# Editing an antibody against a cadherin domain-containing protein

The target, a cadherin domain-containing protein from Brevefilum fermentans: MIRGMGTCKGGDVPWLSENPKSGTIPPGGEVAIAVTFDSTGLGIGDYFAIIRVSSPPAPAIDVPVTLHVINEAPVAEDQAVTTPFNTPIAISLVATDPDGDVLAYSIVGGPGHGVLEYGMGELPALTYIPNPTWSGVDSFTFKANDGLIDSNIATVTITVGAKPLNKIFLPLIRR

The starting antibody Fv: VH: EVQLVESGGNLVQPGGSLRLSCEVSGFPVSRFAMSWVRQAPGQGLEWLSIIFSAGQTSYAESVKDRFTISRPDSKNTLYLQMNSLRAEDTGTYFCARLDPRLSLGMDVWGQGTTVTVSS VL: DIQMTQSPSSLSASVGDRVTITCQASQDISKNLNWYQQKPGKAPKLLIYGADKLHTGVSSKFSGSGSGTHFTLTISSLQPEDIATYYCQQFLGNLVSFGGGTKVEIK

A model of the two together, with the target as the first chain:
Amino acid sequence: MIRGMGTCKGGDVPWLSENPKSGTIPPGGEVAIAVTFDSTGLGIGDYFAIIRVSSPPAPAIDVPVTLHVINEAPVAEDQAVTTPFNTPIAISLVATDPDGDVLAYSIVGGPGHGVLEYGMGELPALTYIPNPTWSGVDSFTFKANDGLIDSNIATVTITVGAKPLNKIFLPLIRR
Amino acid sequence: EVQLVESGGNLVQPGGSLRLSCEVSGFPVSRFAMSWVRQAPGQGLEWLSIIFSAGQTSYAESVKDRFTISRPDSKNTLYLQMNSLRAEDTGTYFCARLDPRLSLGMDVWGQGTTVTVSS
Amino acid sequence: DIQMTQSPSSLSASVGDRVTITCQASQDISKNLNWYQQKPGKAPKLLIYGADKLHTGVSSKFSGSGSGTHFTLTISSLQPEDIATYYCQQFLGNLVSFGGGTKVEIK
Repeated sequence: MIRGMGTCKGGDVPWLSENPKSGTIPPGGEVAIAVTFDSTGLGIGDYFAIIRVSSPPAPAIDVPVTLHVINEAPVAEDQAVTTPFNTPIAISLVATDPDGDVLAYSIVGGPGHGVLEYGMGELPALTYIPNPTWSGVDSFTFKANDGLIDSNIATVTITVGAKPLNKIFLPLIRR
Repeated sequence: EVQLVESGGNLVQPGGSLRLSCEVSGFPVSRFAMSWVRQAPGQGLEWLSIIFSAGQTSYAESVKDRFTISRPDSKNTLYLQMNSLRAEDTGTYFCARLDPRLSLGMDVWGQGTTVTVSS
Repeated sequence: DIQMTQSPSSLSASVGDRVTITCQASQDISKNLNWYQQKPGKAPKLLIYGADKLHTGVSSKFSGSGSGTHFTLTISSLQPEDIATYYCQQFLGNLVSFGGGTKVEIK
């Protein structure tokens, strides 16, 4: 921007924007500039930039800015589910983010008496498959990440029902 | 495209060994449970083995201790090592992918490779 | 003890007939049952998953029902392209088994 008026330039970094980027200030007047900070996708820490205000022939003024990113961790929830003997069960992991960020889930500790299947990128949805003779309580652990920090570690408890007693199935017999 | 291609089927004598390969395209082999299924000539499907995404394995009683399923991470390939082969192991061998969103249905199959065990 | 009992082992029906195939599990498997079609010389194809859900790209002439120990596959109107062997399949714990198959022919 070239004119006898002031201009602002701070859009070289993705986390900083200013509005207006240019304009005219009347003699003896003033103009407010809104500076917006966007920490989306940034890790915790300090981020530095300069907003340059220029109005040739006057010297440019550089205003240093610091974005200090402090992020609230997501909260992963303990869960409990029940499934009959030898029966796979679909489970949806639950976590919330106070900042509303999209969460990435990961398994921390696997189950002791079954297996987990979730294909390509299907977390928080997964399937638990109990070992063939197991009944009782199994568990696994997970966490969520908001792009910056991990949640607490949460436990999913699976109660696998007892083997059905003395059931007689009458299959069709082929001779 | 998502594709499974079996190879390594051959004529072998009883007591011999054979290693089948299943080359996987279009997805990482470690992300899904993978299974071997065979079919003797004129007969039905017989499940043989599964390897789960976390690496646990399971086998049909008929092949336990003789067959080994594996998937080395570096090759995107599923293997079936078959030892102590018998005439009743003759058949077409398929690899298949199991999808947890489809009630662990086998949604992708290879075309099969033929194993013949005879003297 | 894993057993899937599939019946009939074969059937012959006329074009346009409604065909029903059954599978019986040796224990309650809830809806953990899948159905496959296999044409001669080809690999099996998933038709129905979770007892009653139609897999993508499969004709709506196929339907499944059942829960627990008794399951059915129905072909609403049999056509020449439906000549195949049909298999049910279960997961029981970390073990898998198939039914013996039902060969469907047109008389």

The site combines target strand residues, including V115, E117 and I129, with loops bearing N86, P88, Y118 to E122, and P132. It offers nonpolar patches, acidic side chains and exposed backbone. All structures and binding outcomes here come from computation, not measurement.

Binder residues are marked HC (heavy chain) or LC (light chain), and unmarked residues are the target's. Numbering is sequential along each chain. Each variant is compared with the baseline, the best design so far.

## LC N94M

LC N94, in CDR-L3, rests against P132. Methionine here is predicted to improve binding, and the variant becomes the baseline.

The new side chain also reaches V115, I129 and N131. A longer, nonpolar residue probably covers this patch better, enough to outweigh losing the salt bridge between HC R101 and E122.

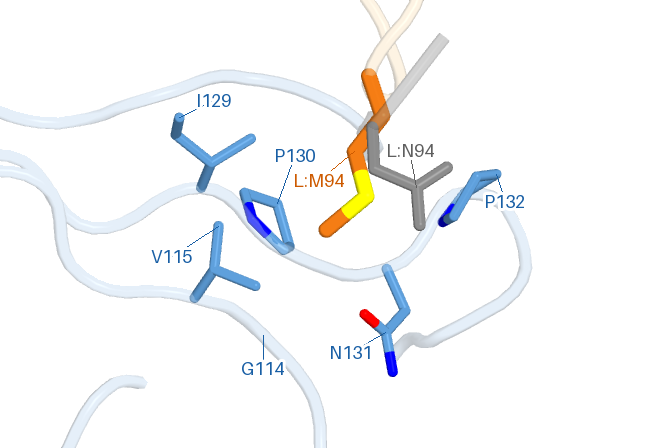
LC N94M beside V115, I129, N131 and P132, with the old side chain gray, the new one orange and target residues blue. Dashes in these pictures mark polar contacts in a single prediction; the text goes by what most predictions agree on, which may be fewer bonds.

## LC M94F

LC M94 lies against V115, I129, N131 and P132. With phenylalanine, predicted affinity is about the same, so methionine stays.

The ring meets the same residues, suggesting that either large nonpolar shape serves.

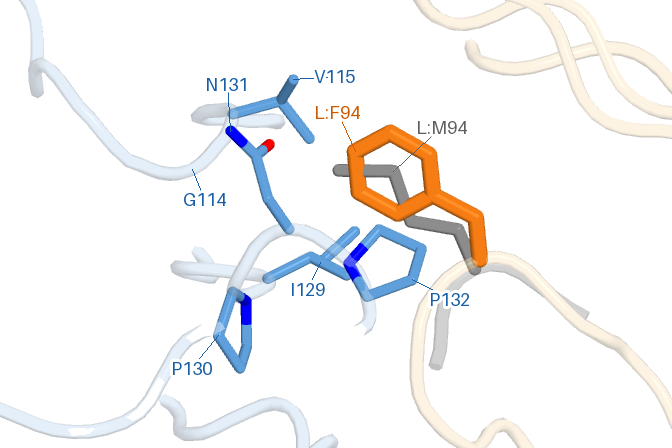
LC M94F with target V115, I129, N131 and P132.

## HC L104F

In the baseline, HC L104 of CDR-H3 touches P88 and I129. Computed binding goes up with phenylalanine, and the edit is kept.

The ring retains those neighbors and adds T127, while HC P100 gains G119 and T127. A broader side chain plausibly fills this space better, although CDR-H1 loses some contact with M120 and E117.

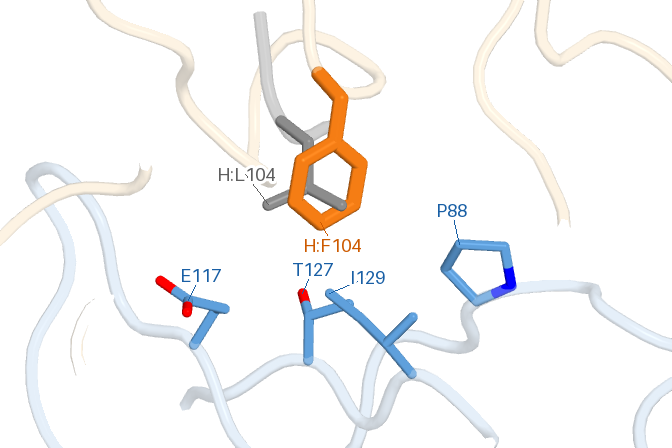
HC L104F among target P88, E117, T127 and I129.

## HC A54Q + HC P100A + HC S103G + HC F104L

HC A54 grazes E117, and HC S103 has no lasting contact. HC P100 sits against E117, Y118, G119 and T127, and HC F104 against P88, T127 and I129. The combination gives a predicted loss and is dropped.

The binder shifts. HC A100 leaves Y118 and G119, HC L104 trades P88 for E117, and HC Q54 only brushes L116 and Y118. Undoing the phenylalanine edit may contribute, but the edits cannot be separated.

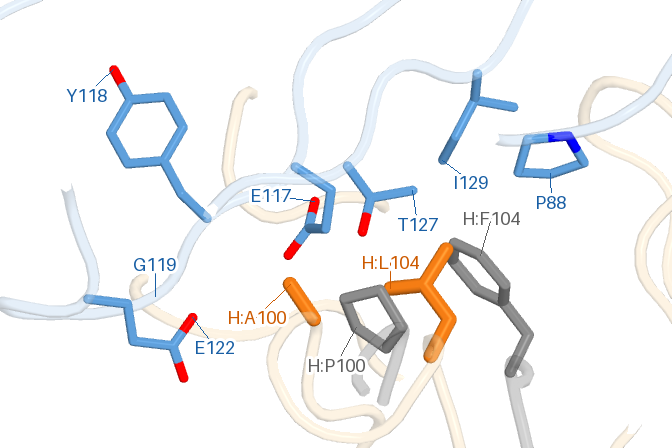
HC F104L and HC P100A with target P88, E117, Y118, G119, T127 and I129.

## LC G93D

LC G93 forms a backbone-to-backbone hydrogen bond with N86. Predicted affinity falls sharply with aspartate, so glycine remains.

The bond survives, and LC D93 adds contact with N86 and P132, so the contacts do not explain the loss. The loop may need glycine's small size or backbone freedom.

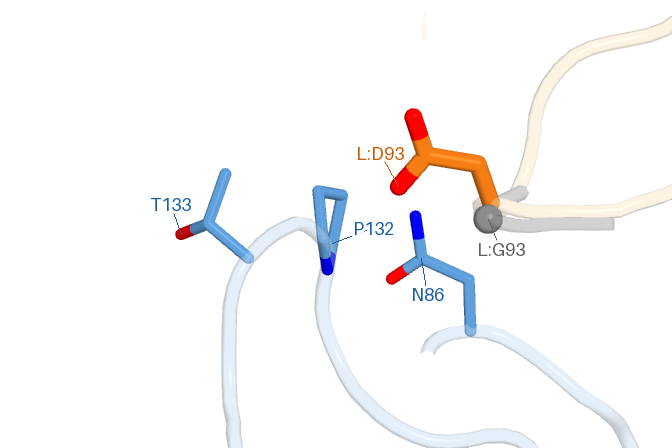
LC G93D near target N86, P132 and T133.

## HC R31N + HC S53Q + LC F91V + LC M94F

HC R31 hydrogen-bonds to the backbone of G119 and G121, and HC S53 bonds to E117. LC F91 touches P88 and I129, while LC M94 covers its patch around V115. The result is a large predicted loss, and the baseline stands.

No reliable bound arrangement emerges. LC M94F alone was neutral earlier, so suspicion falls on the other edits, which could disrupt hydrogen bonds and reduce nonpolar coverage.

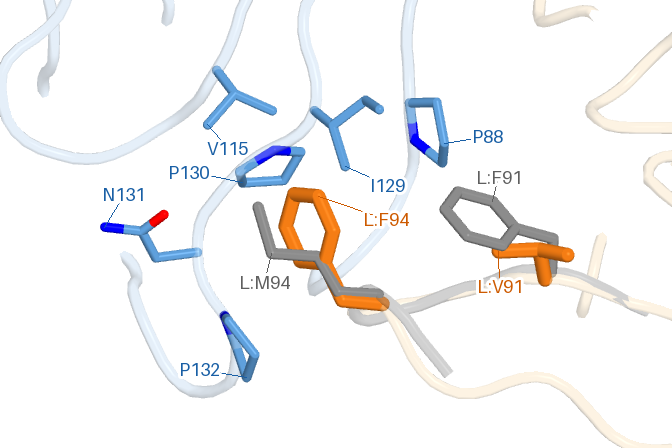
LC M94F and LC F91V, overlaid on the baseline pose, with target P88, V115, I129 and P132.

## HC F52R

HC F52, in CDR-H2, lies across V115, E117 and I129. Arginine is predicted to impair binding severely and is not retained.

The variant cannot be placed on the target with confidence. Although E117 offers an opposite charge, V115 and I129 probably suit a nonpolar ring much better.

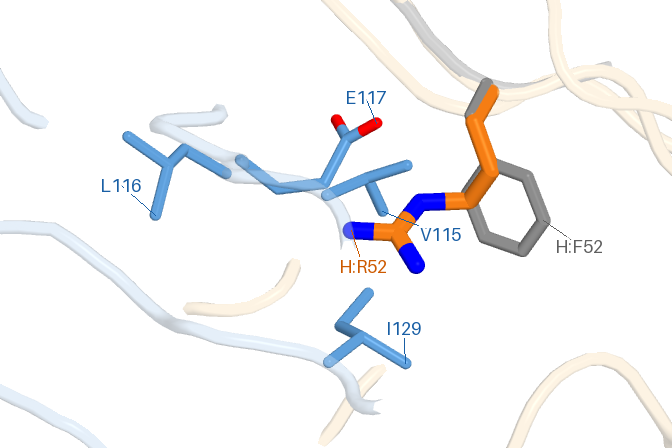
HC F52R, overlaid on the baseline pose, with target V115, L116, E117 and I129.

## HC F104Y

HC F104 meets P88, T127 and I129. With tyrosine, computed binding goes down steeply, and phenylalanine stays.

The modelled pose becomes uncertain. Tyrosine adds only a hydroxyl, which may be crowded or buried without a hydrogen-bond partner.

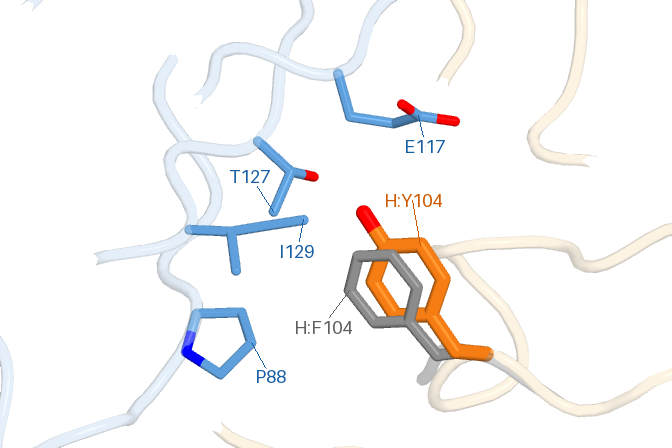
HC F104Y with target P88, E117, T127 and I129.

## HC R97V + HC P100H + HC R101L + HC F104I

HC R97 brushes M120, and HC R101 touches G121. HC P100 contacts E117 to G119 and T127, while HC F104 spans P88, T127 and I129. Predicted affinity is lower for this variant, which is set aside.

HC H100 hydrogen-bonds to E117, E122 and T127, but HC I104 loses T127, and HC D99 comes close to the similarly charged E122. Repulsion and reduced packing may outweigh the new bonds, though no single edit can be blamed.

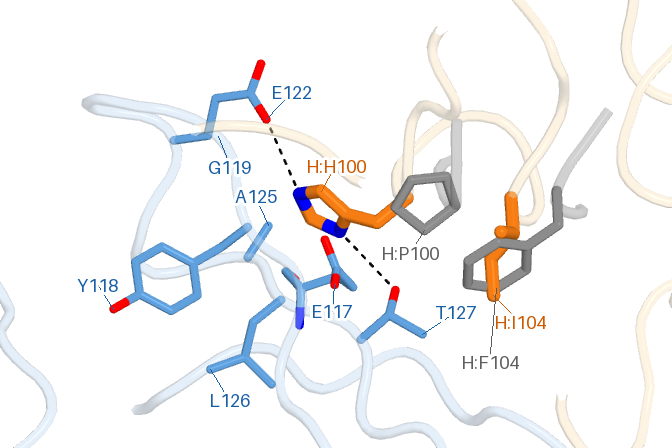
HC P100H and HC F104I with target E117, Y118, E122, L126 and T127.

## HC R31Q + HC F52R + HC S53K + HC P100S

HC R31 bonds to the backbone of G119 and G121, and HC S53 to E117. HC F52 covers V115, E117 and I129, and HC P100 meets E117 to G119 and T127. Predicted affinity falls far below the baseline, and none of these edits is kept.

There is no dependable pose to inspect. HC F52R did similar damage alone and may be enough to explain this.

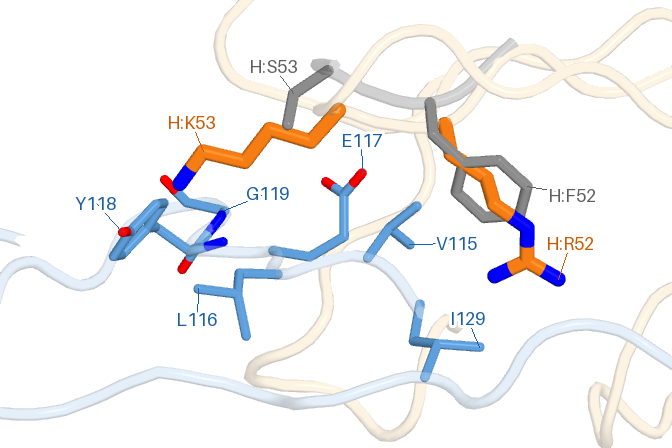
HC F52R and HC S53K, overlaid on the baseline pose, with target V115, E117, Y118 and I129.

## LC G93L

LC G93 pairs its backbone with that of N86. Leucine brings a large predicted loss and is discarded.

The binder's placement is unresolved. Since leucine is uncharged, aspartate's charge is unlikely to be the whole problem at this position.

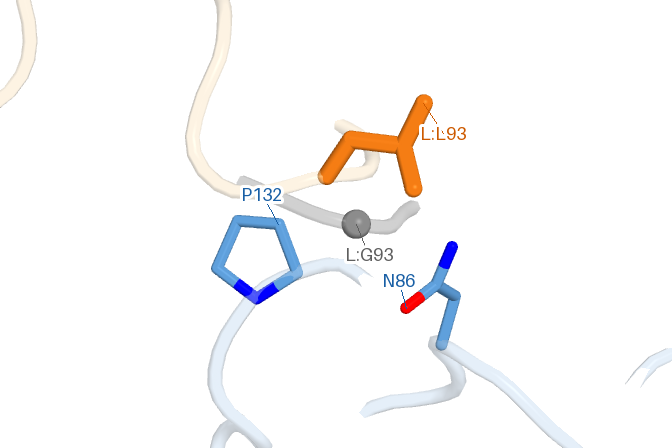
LC G93L beside target N86 and P132.

## LC G93I

The same glycine, bonded to N86, now becomes isoleucine. Computed binding goes down heavily, leaving the baseline unchanged.

Again no trustworthy pose appears. Aspartate, leucine and isoleucine together suggest little room for a side chain, or a backbone shape that favors glycine.

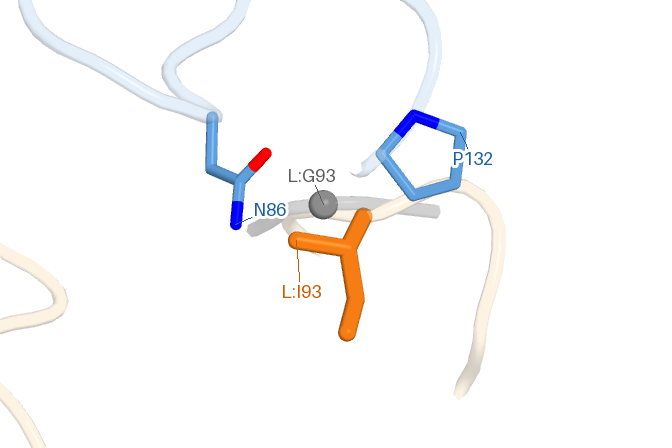
LC G93I beside target N86 and P132.

## HC R101G

HC R101 leans against G121. Removing its side chain leaves predicted affinity essentially level, and the baseline keeps arginine.

HC G101 makes no persistent contact, so the arginine probably contributes little here.

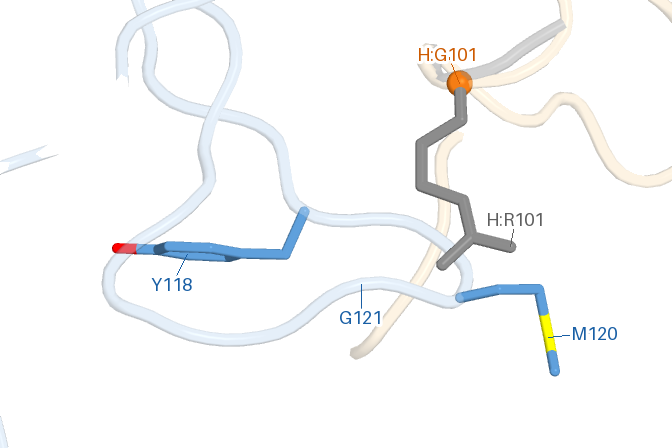
HC R101G with target Y118, M120 and G121.

## HC F32R + HC A54Q + HC R101T + LC S30I

HC F32 rests on G119 and M120, HC A54 grazes E117, and HC R101 touches G121. LC S30 has no regular partner. Predicted affinity rises, and all these edits enter the baseline.

HC R32 forms a salt bridge with E122. HC Q54 lies against Y118 and hydrogen-bonds to it, including its backbone. LC I30 reaches P84, while HC T101 has no stable contact. Charge pairing, hydrogen bonding and nonpolar contact could each help, but none is isolated. HC A54Q also appeared in a losing combination, so any benefit may depend on context.

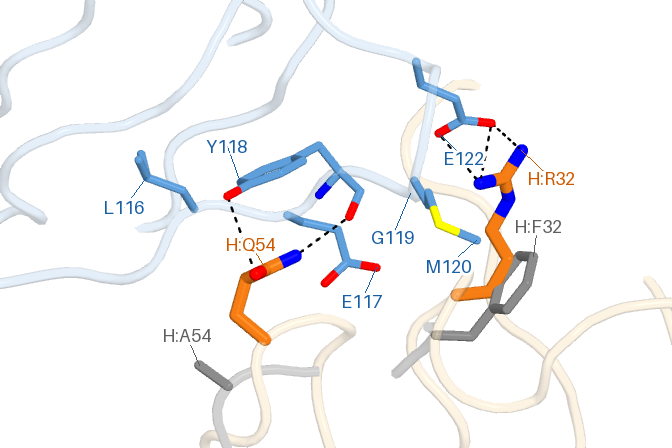
HC F32R and HC A54Q with target E117, Y118, G119, M120 and E122.

## The resulting design

The best design overall carries HC F32R + HC A54Q + HC R101T + HC L104F + LC S30I + LC N94M. Its predicted affinity is far higher than at the start, and its interface is modelled with confidence.

Its sequence: VH: EVQLVESGGNLVQPGGSLRLSCEVSGFPVSRRAMSWVRQAPGQGLEWLSIIFSQGQTSYAESVKDRFTISRPDSKNTLYLQMNSLRAEDTGTYFCARLDPTLSFGMDVWGQGTTVTVSS VL: DIQMTQSPSSLSASVGDRVTITCQASQDIIKNLNWYQQKPGKAPKLLIYGADKLHTGVSSKFSGSGSGTHFTLTISSLQPEDIATYYCQQFLGMLVSFGGGTKVEIK

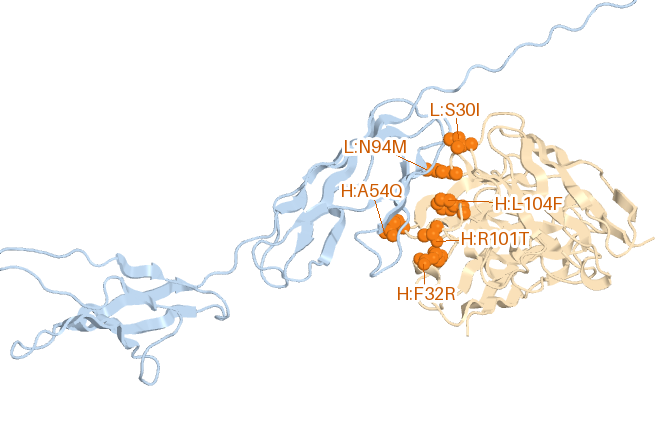
The final complex, with the target pale blue, the binder pale orange and side chains that differ from the start as orange spheres.

## What the target wants

The predictions favor large nonpolar side chains around V115, I129 and P88: phenylalanine at HC 52 and HC 104, and methionine or phenylalanine at LC 94. LC F91 shares this surface. They also favor glycine at LC 93, whose backbone bonds to N86.

On the polar side, the best model has HC S53 and the HC A33 backbone bonding to E117, HC Q54 engaging Y118, and HC R32 pairing with E122. These choices, like LC I30 against P84, are not tested individually. The side chain at HC 101 appears dispensable.

The predictions argue against arginine at HC 52, tyrosine at HC 104, and charged or bulky replacements for LC G93.